# Fitting an antibody to a winged helix-turn-helix regulator

An arginine stood out on the target, a winged helix-turn-helix transcriptional regulator from Alicyclobacillus. The starting antibody Fv met its charge with carboxylates and laid an aromatic ring against its side chain. All structures and changes in binding described here were computed, not measured.

Target sequence: MMAAKQTALSERQLDVLNCIKEHVQANGYPPTTREIGEILNMKSTSTVHQHLGRLRDKGYVDWIDGAPRTLRIVK

Starting Fv: VH: EVKLEESGGGLVQPGGSMKLSCAASGFDIDDYVMDWVRQSPEKGLEWVAEILNEEGGYATNYAESVKGRFTISRDDSRSVVYLQMNNLKPEDTGIYYCTGIQFFYWGQGTTLTVSS VL: DIVLTQSPASLAVSLGQRATISCRASESVSHGKLILLNWFQQKAGQPPKFLIYAASKLRSGVPARFSGSGSGTDFSLIIHPVEEDDTAVYFCQQLLRLPLTFGGGTKLEIK

Computed backbone of the complex, before any changes:
């Protein structure tokens, strides 16, 4: 069941956000899109990018387009 | 254990060439952008070059001071990053560090001295 | 190019006291809530060691006596309480725009 407190996020979007949070906590740096896909068993990095785009639109993460190592949790 | 080991530095005369290598172990470099950063007493830490991974189209970017003279490259199957340096100048003197995983890991550095 | 100016160039702090190191950027290194400023520690004879990303987020394993703050153009690294092991040069770095740039460094000594 999706948590009502994060009502703007789907279950998979919440999974991606938590994956980023947990990876940062364990390793000290954000995961790559490939690492997110591997951890969450997603078919492709383009699927990961779609979820990241939704998270960005809702203000949870951000990055600079064309700058691959700038992904951050911002909320 | 993540490890980056630079090699190939030394003494070279102005106008000469040198190729640096960075051997990576303990992680898969094909997931990451890799960079060279140099350090000298006069200029401190100075970003030199980056090379993106396959997702980034292996794009390269350079500091203006080295553009056209330096070439960064990578061989992901061997887990190595290179820096080809041509037409070397005294101002290129410094310690050259290989760095990756968003600057979280650095090698020990290899020293380049460009002097007559 | 975004110029990062650190101050002071050096400071000496008594064991157990507070050290404050400033980094000022010539342009904002924030983009909305995204802050692209890192801090590094470099001990003599060693490469830089990553401490803080996003101005204030500690790398795993960095002691809690390190903290960072700031946004836009003005940033601080605070070490409290200062310990003997903290003798080093500290650098800030911006990741917002190429060329990536570093501050000139601040040398911390324990007096």

Numbering runs sequentially along each chain, without an antibody scheme. Each mutant was built on the parent sequence, the best design up to that point.

## The central arginine and its flanks

That arginine, target R69, formed salt bridges with heavy-chain D35 and E50 and lay against heavy-chain Q102 and F103. Elsewhere, the heavy chain covered target Y29 and R34, and the light chain covered target I64.

With heavy-chain E to D at position 50 and Q to I at 102, plus light-chain L to V at 95 and L to Y at 100, the binder likely ranked below the parent sequence. Isoleucine could not reproduce the glutamine's side-chain hydrogen bond to the target P30 backbone, but without a reliable model of the complex, the cause remained open.

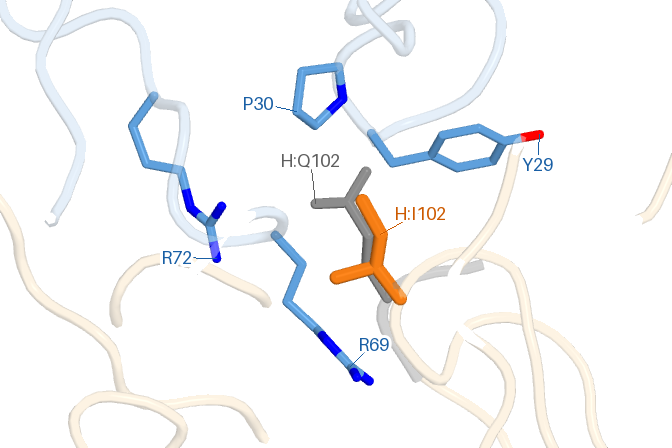
Heavy-chain Q to I at position 102 near target P30 and R69, with the old side chain gray, the new one orange and target residues blue. In every panel, a dashed line is a polar contact in that particular model; some don't hold up in repeat predictions, and the text doesn't count them.

The predicted effect of heavy-chain D to N at position 28 and G to Y at 56, with light-chain G to R at 32 and K to R at 33, was favorable. Neither glycine had made a steady contact. Now heavy-chain Y56 rested on target P68, and light-chain R32 formed a salt bridge with target D62, despite the nearby positive charge of target R56. These additions plausibly outweighed the lost bridge from heavy-chain D28 to target R34, while light-chain R33 preserved the packing on target V74. This mutant became the parent sequence.

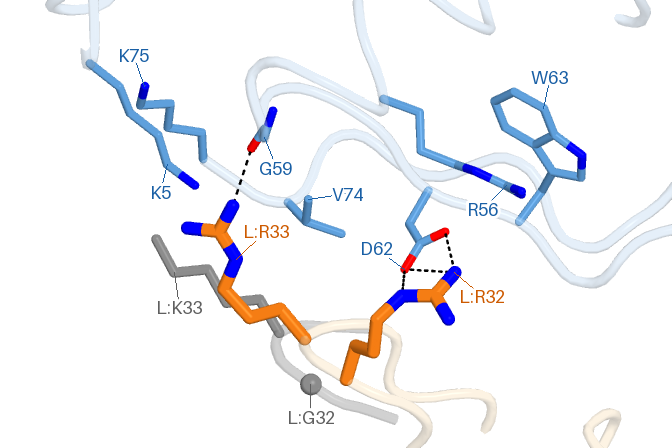
Light-chain G to R at position 32 and K to R at 33, near target R56, D62 and V74.

Given heavy-chain Y to F at position 32, D to S at 35, E to D at 50 and F to V at 103, the binder was predicted to bind far less readily. The edits altered much of the pocket around target R69 and removed the hydroxyl from a tyrosine that had hydrogen-bonded to target E35. Either could have mattered, although no dependable structure emerged.

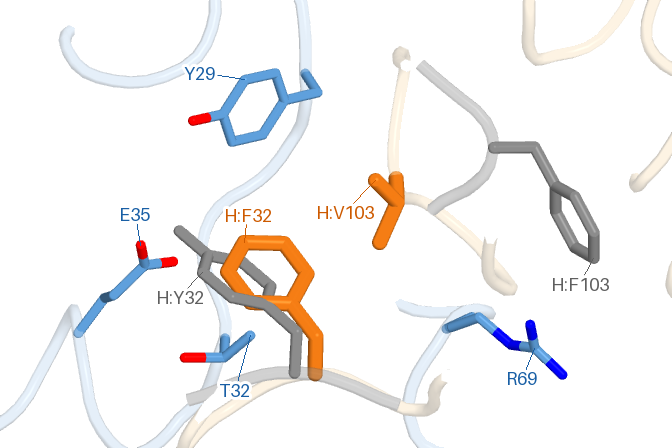
Heavy-chain Y to F at position 32 and F to V at 103, laid onto the parent's pose near target E35 and R69.

For heavy-chain D to N at position 31 and D to E at 35, with light-chain L to S at 95 and L to F at 100, the computed result was a loss in binding. Heavy-chain D31 had paired with target R34, and D35 with target R69. Neutralizing one acid and lengthening the other may have disturbed these pairings, though the mutant's placement was uncertain.

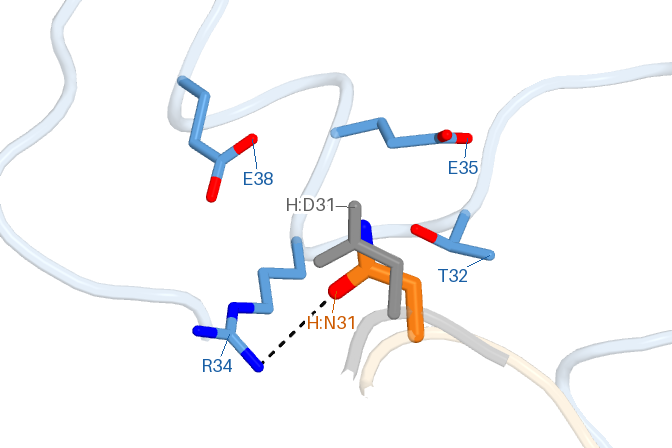
Heavy-chain D to N at position 31, near target R34 and E35.

## Heavy-chain CDR3 and the neighboring light chain

For the mutant carrying heavy-chain F to P at position 103, with light-chain L to T at 36, Y to L at 53 and L to G at 95, predicted association was strongly disfavored. Heavy-chain F103 had lain against target R69, light-chain L36 against target I64 and T70, and light-chain Y53 against target R72. Smaller residues probably thinned this packing, but the new contacts could not be established.

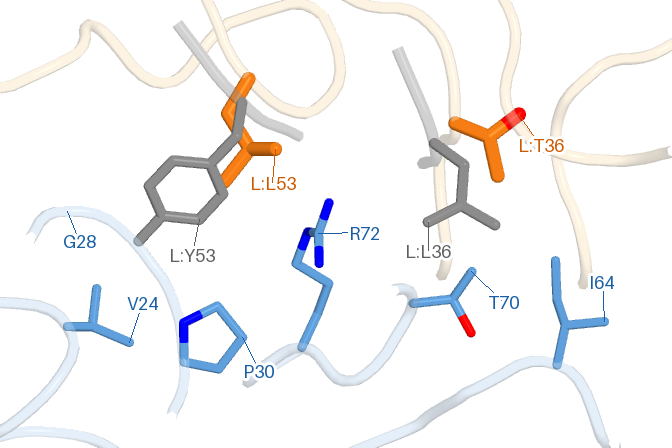
Light-chain L to T at position 36 and Y to L at 53, near target I64, T70 and R72.

Modelled together, heavy-chain L to G at position 52 and F to Y at 104, with light-chain S to R at 60 and L to G at 95, appeared to impair binding. Heavy-chain L52 had covered target P68, and F104 had covered target G28 and Y29. With no trustworthy pose, the loss of leucine packing was only one possible explanation.

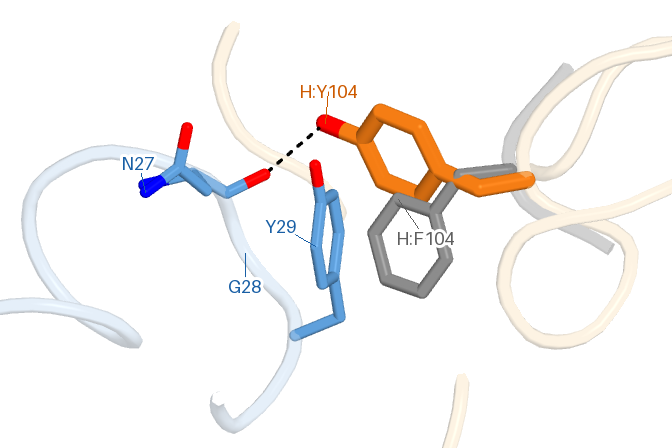
Heavy-chain F to Y at position 104, near target N27, G28 and Y29.

With heavy-chain Q to E at position 102 and F to Y at both 103 and 104, plus light-chain R to G at 32, predicted binding ranked far below that of the parent sequence. Glycine could not keep the salt bridge to target D62, and the heavy-chain loop facing target Y29 and R69 became more polar. The complex was too uncertain to separate these effects.

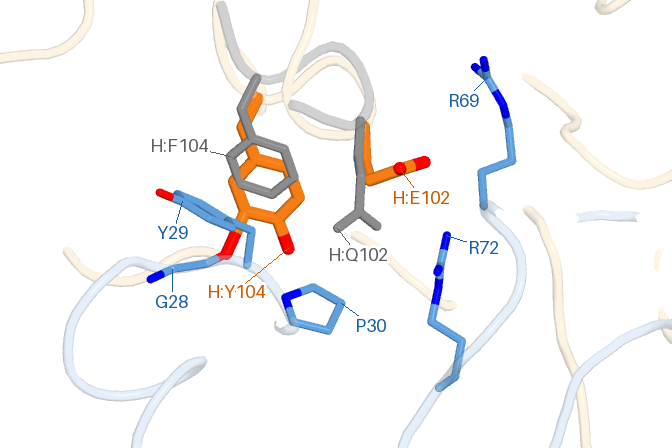
Heavy-chain Q to E at position 102 and F to Y at 104, near target Y29, P30 and R69.

The computed effect of heavy-chain F to L at positions 103 and 104, with light-chain Y to S at 53 and S to T at 60, was roughly neutral. Heavy-chain L103 only grazed target R69, L104 still covered target Y29, and light-chain S53 did not reach target R72. New packing, by heavy-chain Y32 on target Y29 and light-chain L95 on target R69 and T70, may have compensated. The aromatic rings thus seemed replaceable in this combination, but the parent sequence was retained.

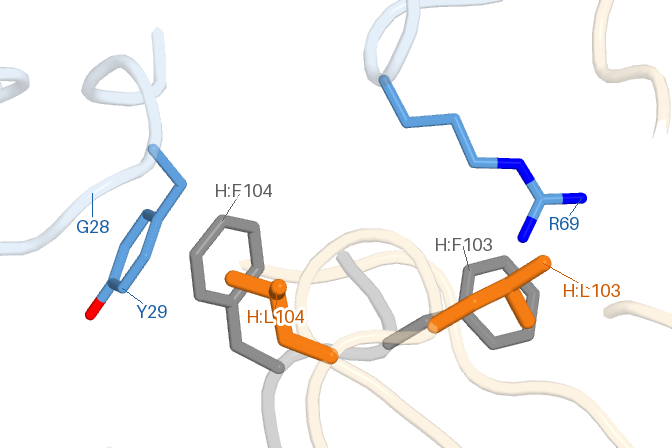
Heavy-chain F to L at positions 103 and 104, near target G28, Y29 and R69.

Given heavy-chain D to E at position 35, with light-chain R to K at 32, L to N at 36 and L to H at 100, the binder was expected to bind far less readily. The charges facing target R69 and D62 were conserved, so side-chain geometry may have mattered, as may a polar asparagine facing target I64. No reliable structure was available to decide.

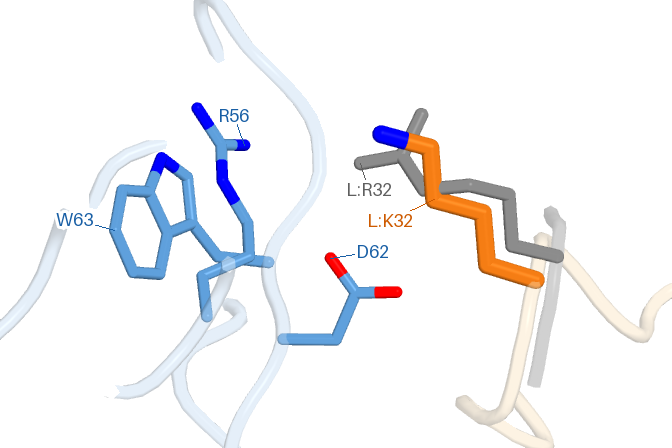
Light-chain R to K at position 32, near target R56, D62 and W63.

For heavy-chain I to F at position 29, I to P at 101 and Q to G at 102, with light-chain H to Y at 31, the predicted result was a large gain in binding. Heavy-chain P101 kept contact with target Y29, as did light-chain Y31 with target I64, while heavy-chain F29 made no steady contact. Glycine gave up the hydrogen bond to target P30 and most contact with R69. However, heavy-chain N28 gained a hydrogen bond to target E35, and heavy-chain D31 settled against target T32. Proline restricts a backbone and glycine frees it, so altered loop shape may have improved the fit, though no single edit could be credited. All four entered the parent sequence.

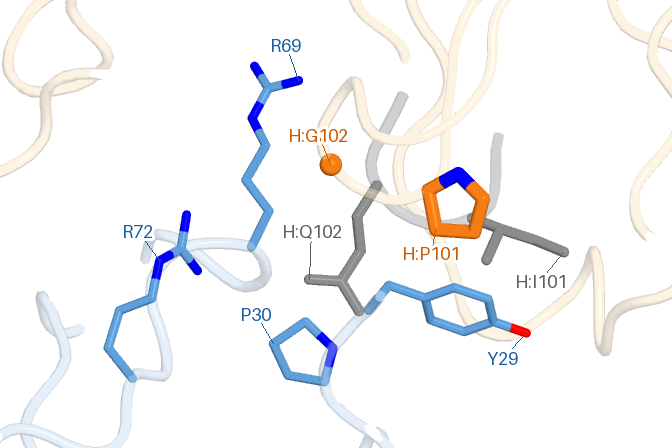
Heavy-chain I to P at position 101 and Q to G at 102, near target Y29, P30 and R69.

## The light-chain loops

For the mutant carrying light-chain R to I at position 32, R to Y at 33, R to S at 59 and L to F at 100, modelled association was strongly disfavored. Light-chain I32 lost the salt bridge to target D62. Light-chain Y33 kept a backbone hydrogen bond there but no longer covered target G59 and V74. New packing, including light-chain F100 against target R69, apparently could not compensate.

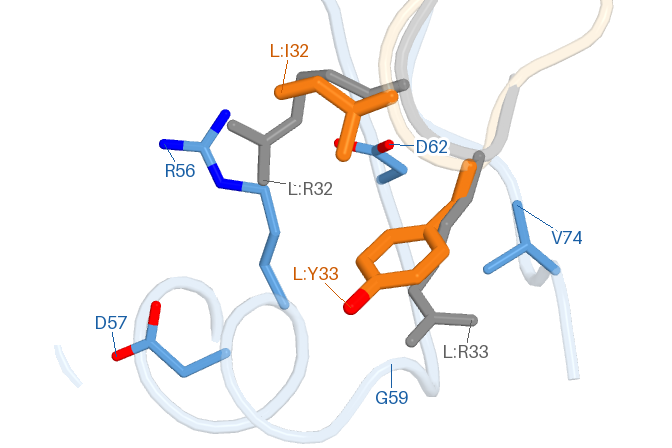
Light-chain R to I at position 32 and R to Y at 33, near target G59, D62 and V74.

In the model, heavy-chain Y to E at position 105, with light-chain S to N at 30, L to I at 95 and R to K at 97, appeared to enhance binding. Heavy-chain E105 lost the tyrosine's contact with target Y29, light-chain I95 merely brushed target R69, T70 and R72, and the other positions made no steady contact before or after. The contacts did not explain the gain. This mutant became the parent sequence.

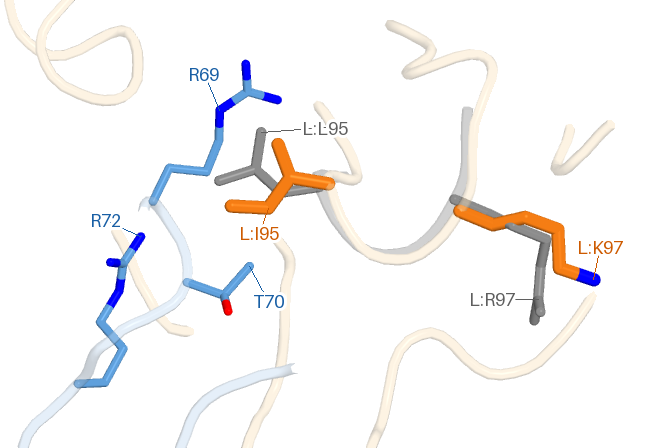
Light-chain L to I at position 95 and R to K at 97, with target R69, T70 and R72.

## The CDR1 loops of both chains

With heavy-chain D to Y at position 31, Y to M at 32, E to D at 50 and F to V at 104, the binder likely ranked below the parent sequence. The shorter D50 still paired with target R69, suggesting that the cost lay elsewhere. Heavy-chain Y31 traded the salt bridge to target R34 for wider packing and a hydrogen bond to target E38. Heavy-chain M32 lost hydrogen bonds to target P30 and E35, and V104 covered only target Y29.

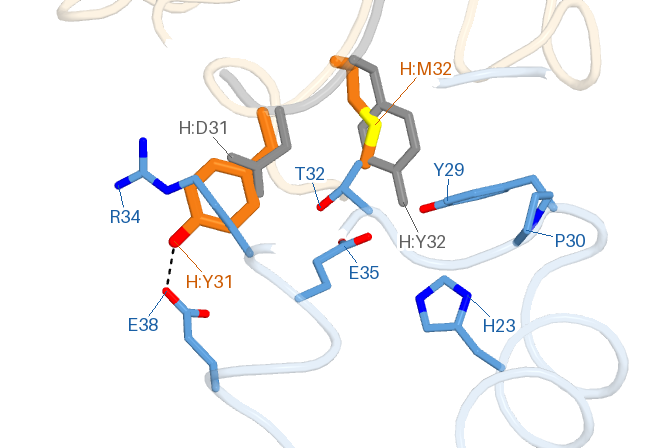
Heavy-chain D to Y at position 31 and Y to M at 32, near target P30, R34, E35 and E38.

The predicted effect of heavy-chain G to Q at position 26 and D to S at 35, with light-chain R to Y at 32 and R to S at 33, was severely detrimental. Light-chain S33 still reached target D62 and V74, but heavy-chain S35 and light-chain Y32 lost the salt bridges to target R69 and D62, respectively. Heavy-chain F103 also stopped packing against R69. The missing charge pairs were a plausible cause.

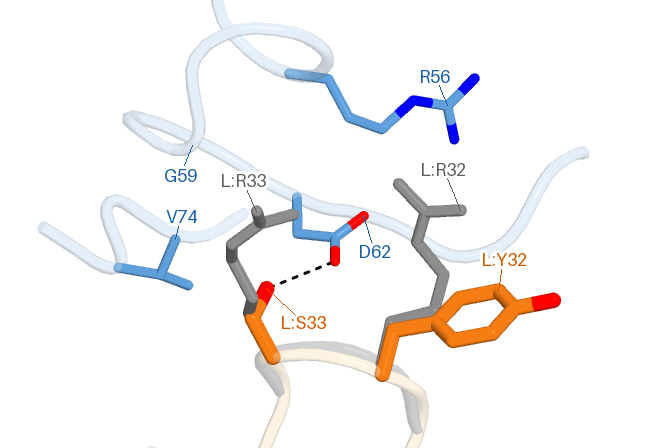
Light-chain R to Y at position 32 and R to S at 33, near target D62 and V74.

Given heavy-chain Y to S at position 32, E to N at 55 and F to K at 104, with light-chain S to Y at 60, the binder was predicted to bind far less readily. Both heavy-chain rings had contacted target Y29 and P30, and E55 had hydrogen-bonded to target H49. A small serine and a charged lysine probably suited that ring-covered surface poorly, although the mutant could not be placed with confidence.

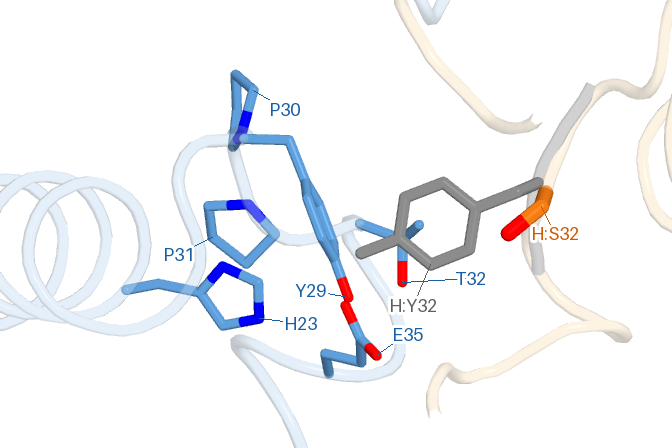
Heavy-chain Y to S at position 32, laid onto the parent's pose near target Y29, P30 and E35.

## The whole interface

The best design combined the edits of the second, tenth and twelfth mutants. Its predicted binding ranked far above that of the starting Fv, and its interface was modelled with moderate confidence.

Final Fv: VH: EVKLEESGGGLVQPGGSMKLSCAASGFNFDDYVMDWVRQSPEKGLEWVAEILNEEYGYATNYAESVKGRFTISRDDSRSVVYLQMNNLKPEDTGIYYCTGPGFFEWGQGTTLTVSS VL: DIVLTQSPASLAVSLGQRATISCRASESVNYRRLILLNWFQQKAGQPPKFLIYAASKLRSGVPARFSGSGSGTDFSLIIHPVEEDDTAVYFCQQILKLPLTFGGGTKLEIK

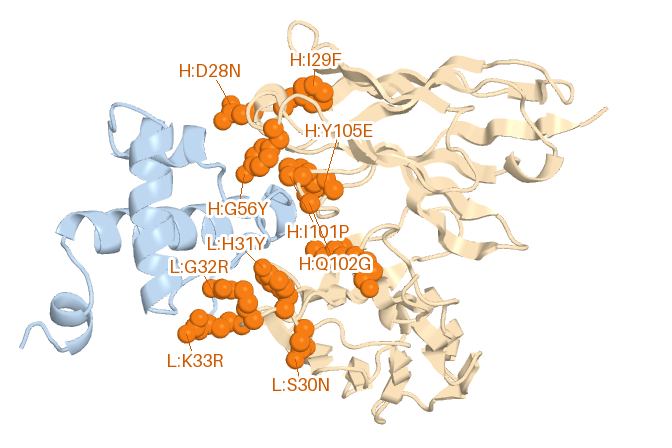
The final complex, with the target pale blue, the binder pale orange and side chains that differ from the start as orange spheres.

Because edits always came in groups, preferences at single positions remained inferences. The predictions favored complementary charges: acids at heavy-chain 35 and 50 for target R69, aspartate at heavy-chain 31 for target R34, and arginine at light-chain 32 for target D62.

Around these pairs, they favored close packing. Heavy-chain Y32 combined a ring for target Y29 with hydrogen bonding to P30 and E35, and heavy-chain Y56 covered target P68. Heavy-chain 103 and 104 suited large nonpolar side chains, preceded in the best design by proline and glycine, while light-chain Y31 and L36 covered target I64. The combinations to avoid were those that removed the listed charge pairs or put small or polar residues at heavy-chain 103 and 104 or light-chain 36.